Q: A tyrosine sits midway along a helix of the target, and three side chains of the starting nanobody rest against it. The protein is the Maintenance of Photosystem II under High light 2 C-terminal domain-containing protein from Lotharella, possibly just one domain of it.

The target sequence is: MAEHYVVQAVGKLLEISEEMESENLSTATETLFKPGPNGWVTPLVQTLSEMSTTAEQRQSCAALEKSLFQMCNAAESKNIEGMRTAYSSIYSSLYNWAAKTELEGTVHKMLI

The nanobody starts as: EVQLVESGGGLVEAGGSLRLSCVASGLTSSILSMAWFRQVPGQEREFVSHIFLDIPSTYYADSVKGRFTISRDNAKNAMYLQMNELKPDDTAVYYCAAARYLYRGITRPERYAFWGQGTQVTVSS

Modelled complex:
Amino acid sequence: MAEHYVVQAVGKLLEISEEMESENLSTATETLFKPGPNGWVTPLVQTLSEMSTTAEQRQSCAALEKSLFQMCNAAESKNIEGMRTAYSSIYSSLYNWAAKTELEGTVHKMLI
Amino acid sequence: EVQLVESGGGLVEAGGSLRLSCVASGLTSSILSMAWFRQVPGQEREFVSHIFLDIPSTYYADSVKGRFTISRDNAKNAMYLQMNELKPDDTAVYYCAAARYLYRGITRPERYAFWGQGTQVTVSS
Repeated sequence: MAEHYVVQAVGKLLEISEEMESENLSTATETLFKPGPNGWVTPLVQTLSEMSTTAEQRQSCAALEKSLFQMCNAAESKNIEGMRTAYSSIYSSLYNWAAKTELEGTVHKMLI
Repeated sequence: EVQLVESGGGLVEAGGSLRLSCVASGLTSSILSMAWFRQVPGQEREFVSHIFLDIPSTYYADSVKGRFTISRDNAKNAMYLQMNELKPDDTAVYYCAAARYLYRGITRPERYAFWGQGTQVTVSS
């Protein structure tokens, strides 16, 4: 279900924010990448792609995938400003995918 | 690296309106969200409103819902607070704040890395 993966993704972004605020870039990279077949990123993108029913959702999912790739590249090159820019794009894309669905309210409440 | 400057405060009669502005400068591309807080002398800062800069998502304290509207103009690196139907209880120093990342508990001041110097709003009866 998309809810599980969206909630997990927001949780990972919350975890990454703590790591980036503490300037623990290697830990933030581990959270993002942890990587390999048991990571959270691949199943998120695959699930959201499969569950997209509108052009807006397909566009948001494509943007999400691109932003996650940009985050990974910035992390590998230790480009903190690139990671910050990608971070914002990841959340915006995820939010836009959930917009006008019941998940928008769920994402909204996770920040209170 | 990020500087925030508030303006628009002043004295207004109850029932009146004011519009606060906050202009950000410096490394503003690192800002995900901005917020307004307010503080009465001798009290802790109180959350007023929050806005994300790149998505249409806003939050309001219950005490201001329906009376205050937060907005942004990204081309000007600015955030605004339109305050209508002002009450004496709205009297405070209003602060602009900004954050780089998502945080649980966006109503908590410690989640915000950047702060302005504040602008006084006084609502007379």

How does it sit?

A: That tyrosine is target Tyr91, part of a mostly helical site, and it meets binder Phe52 and Ile55 in CDR2 and Leu102 in CDR3. Numbering runs sequentially along each chain, with no antibody scheme. All structures and binding effects here are computed, not measured.

Q: The first step swaps four binder residues: Leu32Glu/Ser57Tyr/Leu102Val/Ile106Ala. Leu32 in CDR1 touches target Ser88, Ser57 touches Tyr95, and Ile106 makes a backbone hydrogen bond to Leu111. Leu102 nestles among target Leu13, Leu14, Tyr87, Tyr91 and Leu111. What happens?

A: Predicted binding is greatly reduced, and no reliable pose emerges. Valine may be too short for that hydrophobic pocket, though any of the swaps could contribute.

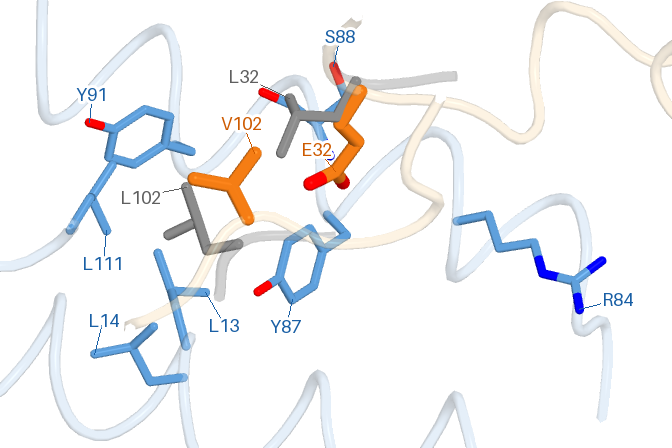
Leu102Val and Leu32Glu on the earlier pose near target Tyr87, Ser88 and Tyr91, with old side chains gray, new ones orange and target residues blue. In every panel, a dashed line is a polar contact in that particular model; only those that persist from model to model count as bonds in the text.

Q: What about Phe52Val/Tyr103Lys? Phe52 lies against target Tyr91 and Leu111, while Tyr103 touches Ser17 and hydrogen-bonds to Glu21.

A: This is expected to be a stronger binder and becomes the current lead. The pose shifts, leaving Val52 little contact and Lys103 near the similarly charged target Arg84. The benefit may be indirect: binder Arg100 no longer crowds Arg84, and Ser57 and Tyr101 gain hydrogen bonds to target Tyr91 and Glu81, respectively.

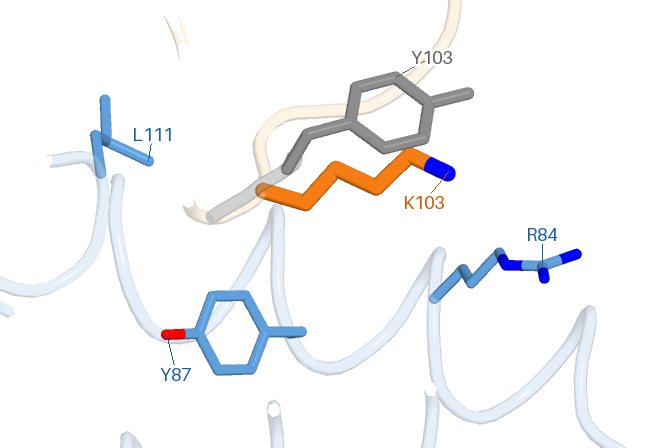
Tyr103Lys near target Arg84, Tyr87 and Leu111, with the old binder laid onto the new pose.

Q: Next is Asp54Thr/Leu102Ser/Gly105Ser/Ile106Val. Asp54 has no lasting contact, Leu102 now meets target Ser88, and the backbones of Gly105 and Ile106 bond to target Leu111.

A: Computed binding goes down sharply, with no dependable pose. Serine gives up Leu102's hydrophobic bulk, and a side chain at 105 might disturb the backbone pairing.

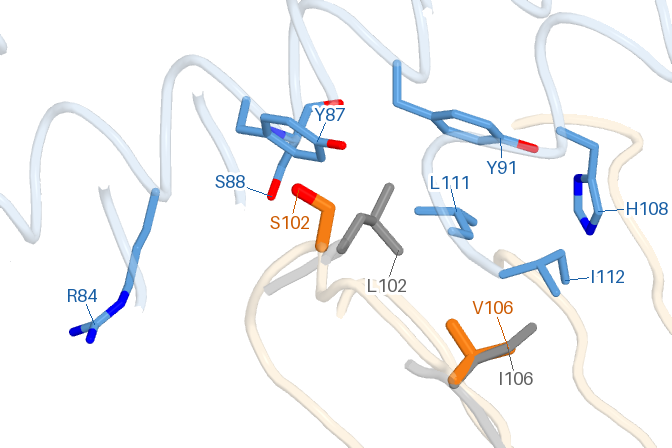
Leu102Ser and Ile106Val on the earlier pose, near target Ser88, Leu111 and Ile112.

Q: And Asp54Asn/Arg100Phe? Neither old residue holds a steady contact in the current lead.

A: The pair is expected to reduce affinity greatly. Asn54 only grazes target Ser88 and Ser92, and Phe100 rests on Arg84. These contacts apparently fail to offset the lost hydrogen bonds to target Tyr91 and Glu81.

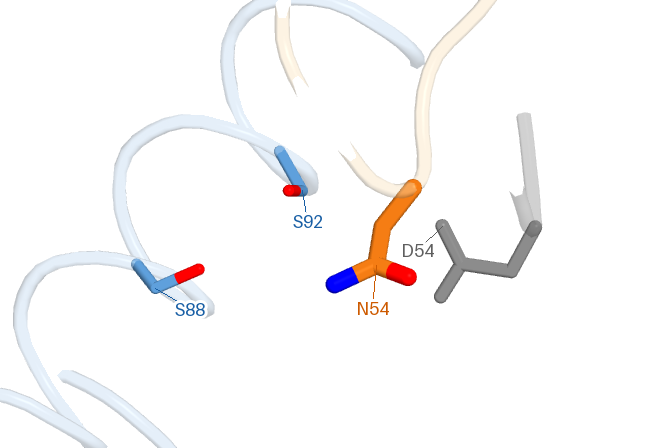
Asp54Asn beside target Ser88 and Ser92.

Q: How does Pro56Ser/Ser57Ala/Tyr59Leu/Tyr101Gly fare? Pro56's backbone bonds to target Tyr95, and Ser57 bonds to Tyr91 and His108. Tyr59 covers target His108 and Ile112, while Tyr101 bonds to Glu81 and touches Arg84 and Thr85.

A: It is expected to be a much weaker binder. In a shifted pose, Ser56 loses contact, Ala57 keeps only target Tyr95, Leu59 keeps only Ile112, and Gly101 hardly reaches the target. Removing two rings and several hydrogen bonds probably thins the interface too much.

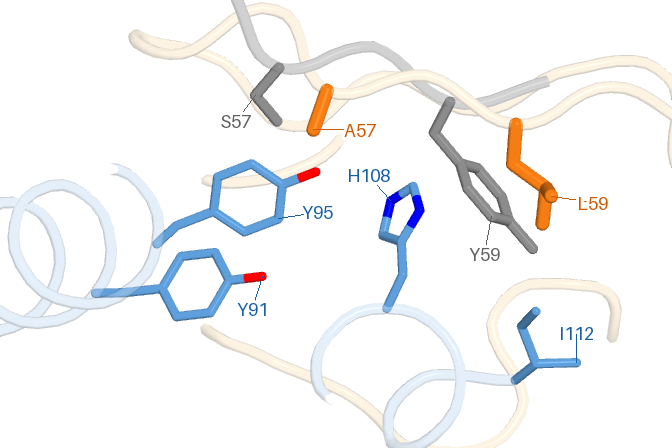
Ser57Ala and Tyr59Leu near target Tyr91, Tyr95, His108 and Ile112.

Q: What of Arg100Phe/Ala113Ser, at two CDR3 positions without steady contacts?

A: Predicted binding falls a long way. The pose moves, with Phe100 against target Arg84 and Ser113 hydrogen-bonded to Glu21. Again the bonds to target Tyr91 and Glu81 disappear, which may outweigh the additions.

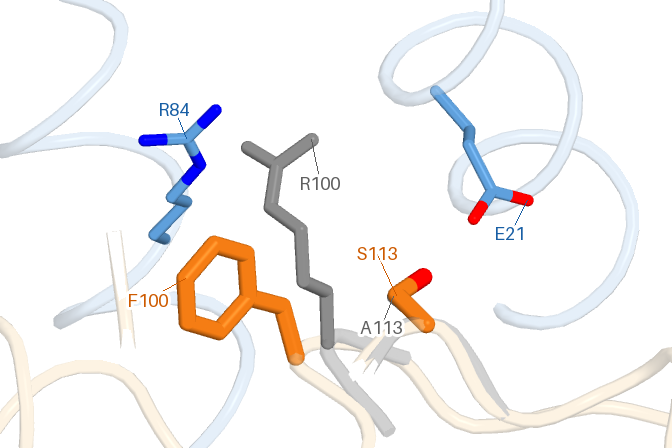
Arg100Phe and Ala113Ser near target Arg84 and Glu21, with the old binder laid onto the new pose.

Q: Then comes Val52Tyr/Ala113Ser. Val52 just brushes target Tyr91 and Leu111, and Ala113 has no regular partner.

A: Computed binding goes down. Tyr52 packs against target Tyr91, but Ser113 scarcely reaches Glu21. Binder Ser57 loses its bonds to target Tyr91 and His108, and binder Arg100 returns to Arg84, so lost bonds and charge repulsion are plausible costs.

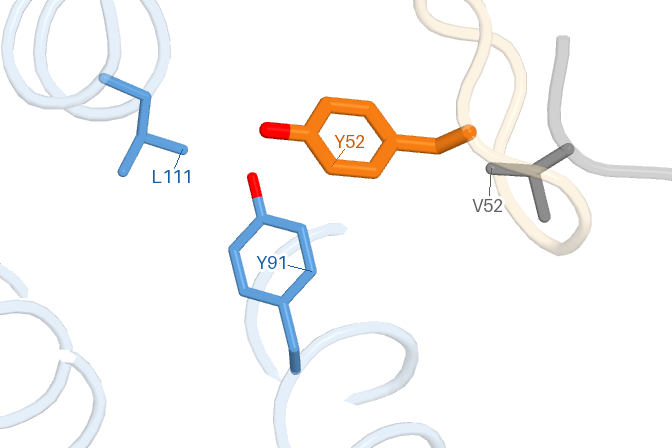
Val52Tyr beside target Tyr91 and Leu111.

Q: What does Val52Asn/Ile55Leu/Tyr59Lys/Tyr101Lys do? Val52 skims target Tyr91, and Ile55 lies across Tyr91, Ser92 and Tyr95. Tyr59 covers target His108 and Ile112, and Tyr101 meets Glu81, Arg84 and Thr85.

A: Predicted binding is heavily reduced, and the model cannot place the binder confidently. Flexible, charged lysines may be poor substitutes for two packing rings, especially near target Arg84.

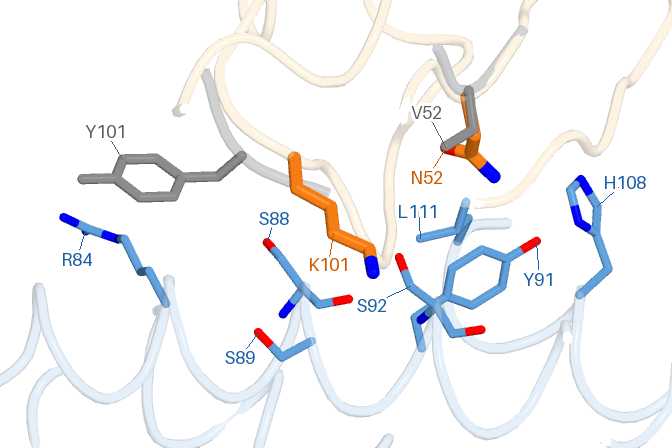
Tyr101Lys and Val52Asn on the earlier pose, near target Arg84, Ser88 and Tyr91.

Q: And Tyr101Phe/Lys103Tyr? Tyr101 hydrogen-bonds to target Glu81, and Lys103 sits near Arg84.

A: A much weaker binder is expected. Phe101 packs against target Ser17, Met20, Glu21 and Arg84, and Tyr103 regains its bond to Glu21. Phenylalanine lacks the hydroxyl for hydrogen bonding, which may matter, but this step also undoes a swap from the current lead.

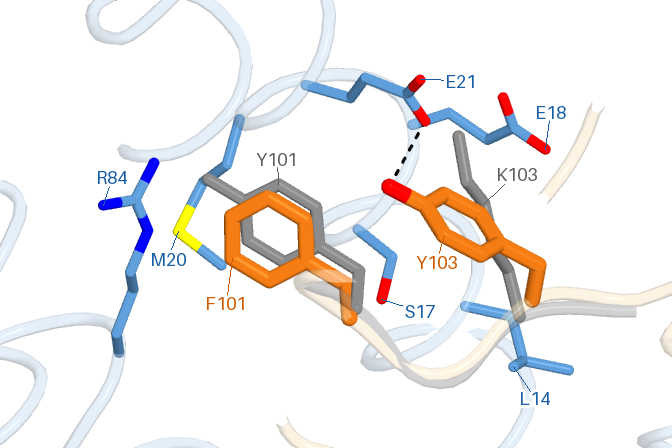
Tyr101Phe and Lys103Tyr near target Ser17, Met20, Glu21 and Arg84, with the old binder laid onto the new pose.

Q: Consider Tyr59Thr/Lys103Met. Tyr59 rests on target His108 and Ile112, and Lys103 neighbors Arg84.

A: These swaps are expected to reduce affinity severely, and no convincing pose remains. Methionine removes a like charge, but threonine probably cannot cover the surface that the tyrosine does.

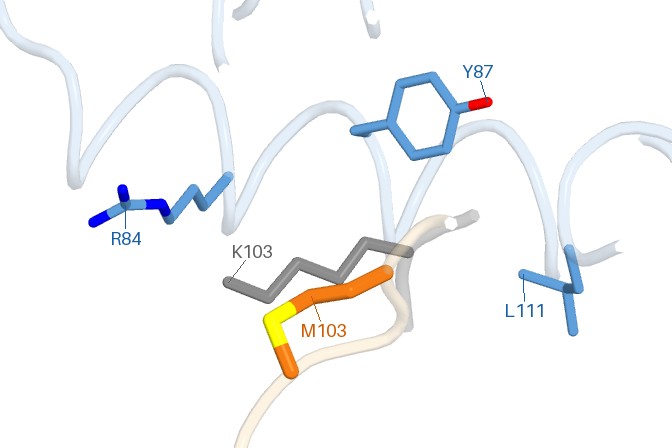
Lys103Met on the earlier pose, near target Arg84, Tyr87 and Leu111.

Q: What about Thr58Arg/Arg111Trp? Thr58 lightly touches target His108, and binder Arg111 forms a salt bridge with target Glu21.

A: Computed binding drops steeply. Neither new side chain finds a steady partner. Losing the arginine's salt bridge is a possible cause, although binder Lys103 takes over the pairing with Glu21.

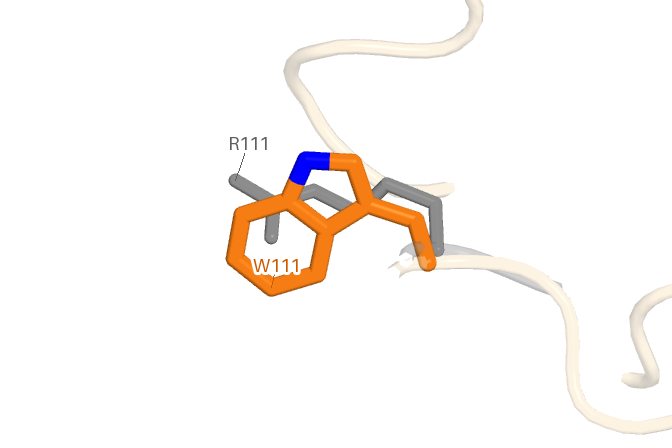
Arg111Trp, with the old binder laid onto the new pose and no target residue close enough to draw.

Q: Next, Ser57Leu/Tyr101Phe. Ser57 hydrogen-bonds to target Tyr91 and His108, and Tyr101 to Glu81.

A: Predicted binding is far poorer, with no trustworthy pose. Both swaps remove a hydroxyl, so polar contacts may be lost from two loops at once.

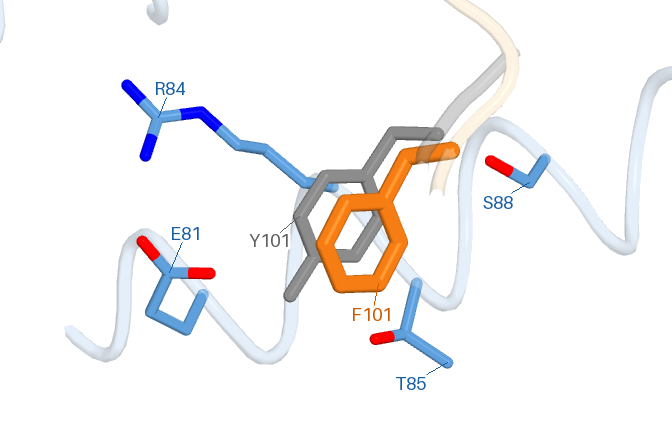
Tyr101Phe on the earlier pose, near target Glu81, Arg84 and Thr85.

Q: How about Val52Tyr/Asp54Asn/Arg100Phe/Ala113Ser? Val52 grazes target Tyr91 and Leu111, and the other three have no stable contacts.

A: Together they are expected to enhance affinity, and this becomes the current lead. In a shifted pose, Tyr52 packs on target Tyr91, Asn54 bonds to Ser88, Phe100 lies against Arg84, and Ser113 bonds to Glu21. Each swap has already appeared in a pair with reduced predicted binding. It seems they compensate for binder Ser57's lost hydrogen bonds only when all four contacts form together.

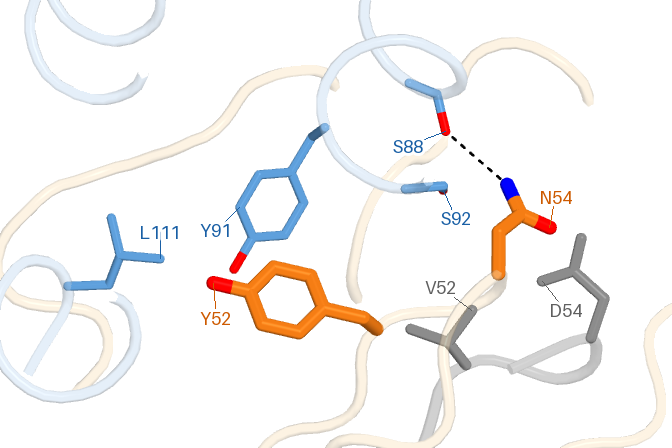
Val52Tyr and Asp54Asn near target Ser88, Tyr91, Ser92 and Leu111.

Q: From there, what does Ile55Asp/Ser57Lys do? Ile55 spans target Tyr91, Ser92 and Tyr95, and Ser57 touches Tyr95.

A: Computed binding goes down markedly. Asp55 retains only target Tyr95, and Lys57 turns to His108. A carboxylate is costly to shield from water and probably suits this aromatic patch less well than isoleucine.

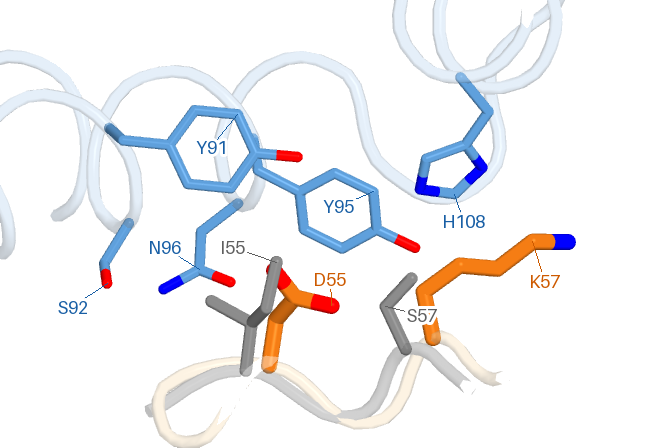
Ile55Asp and Ser57Lys near target Tyr91, Ser92, Tyr95 and His108.

Q: And Ser29Lys/Ala99Asn? Ser29 in CDR1 brushes target Glu81 and Thr85, while Ala99 in CDR3 has no steady contact.

A: Predicted binding is improved, making this the current lead. Lys29 only skims target Thr85 and Asn99 finds no partner, so the contacts do not explain the gain.

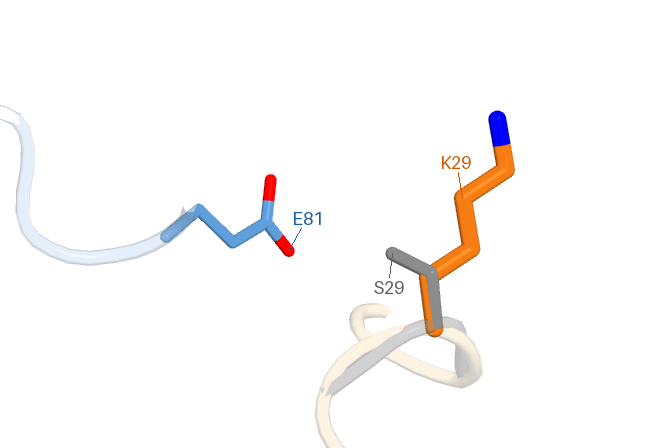
Ser29Lys near target Glu81.

Q: What happens with Leu32Phe/Ile55Phe/Phe100Val/Leu102Ser? Leu32 touches target Ser88, Ile55 spans Tyr91, Ser92 and Tyr95, and Phe100 lies on Arg84. Leu102 sits among target Leu13, Tyr87, Tyr91 and Leu111.

A: This is expected to be a far weaker binder, and its placement is uncertain. The new rings may crowd the helix, while serine would leave the hydrophobic pocket underfilled.

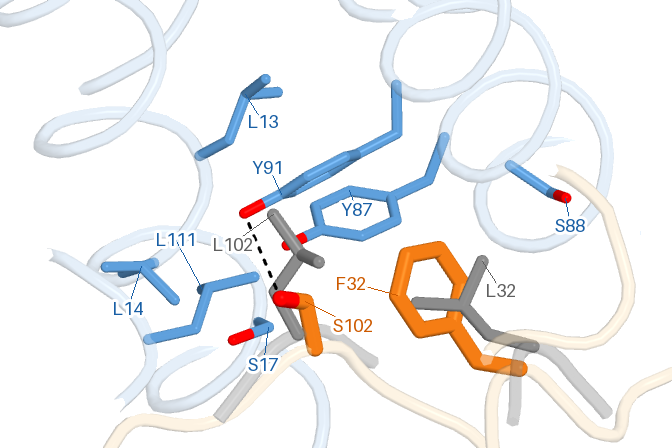
Leu102Ser and Leu32Phe near target Leu13, Tyr87, Ser88 and Tyr91.

Q: And Ile55Val/Ser57Asp/Tyr101Trp/Leu102Lys? Ile55 and Ser57 both touch target Tyr95. Tyr101 packs against target Ser17, Met20, Glu21, Arg84 and Tyr87 and bonds to Arg84, while Leu102 occupies its pocket.

A: Predicted binding is greatly reduced, again without a credible pose. Lysine would bring a charge into hydrophobic surroundings, and tryptophan may be too bulky for its slot, but their effects cannot be separated.

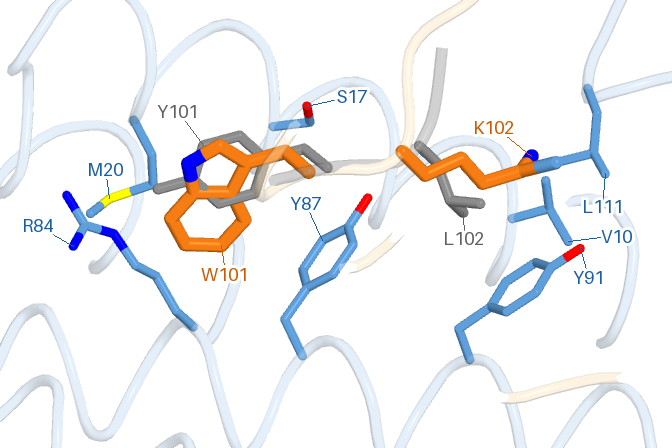
Leu102Lys and Tyr101Trp near target Met20, Arg84, Tyr87 and Tyr91.

Q: Which design comes out best overall?

A: The one carrying Ser29Lys/Phe52Tyr/Asp54Asn/Ala99Asn/Arg100Phe/Tyr103Lys/Ala113Ser relative to the start. It is expected to be a much stronger binder, and its interface is confidently predicted.

Its sequence is: EVQLVESGGGLVEAGGSLRLSCVASGLTKSILSMAWFRQVPGQEREFVSHIYLNIPSTYYADSVKGRFTISRDNAKNAMYLQMNELKPDDTAVYYCAANFYLKRGITRPERYSFWGQGTQVTVSS

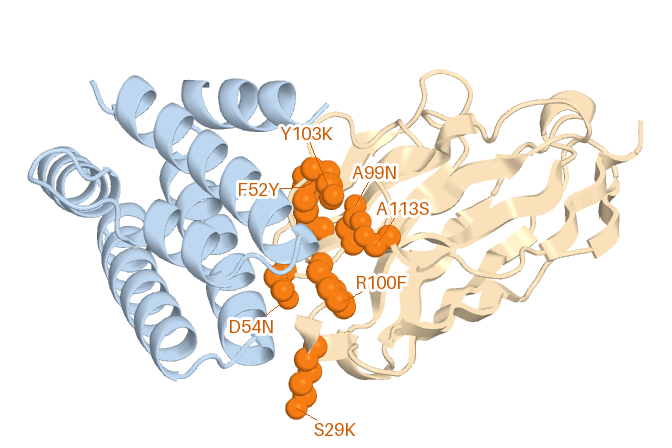
The whole final complex, with the target pale blue, the binder pale orange and side chains that differ from the start as orange spheres.

Q: So what does this target want from a binder?

A: The predictions favor a hydrophobic center, with binder Leu102 among target Leu13, Tyr87, Tyr91 and Leu111, and binder Tyr101 packed between helices and hydrogen-bonded to target Arg84. In CDR2 they favor Ile55 across target Tyr91 and Tyr95, a small serine at 57, and Tyr59 over target His108 and Ile112. Binder residues 104 to 106 hold the target's tail, Met110 to Ile112, through hydrogen bonds to its backbone.

Around that center, they favor a set that works together: binder Tyr52 on target Tyr91, Asn54 bonded to Ser88, an uncharged ring at 100 against Arg84, and Ser113 bonded to Glu21. Binder Lys103 adds a salt bridge to that same glutamate.

They disfavor shrinking or charging binder positions 55, 59, 101 and 102, or removing Tyr101's hydroxyl. Those swaps always come with others, so the case against any single one remains an inference.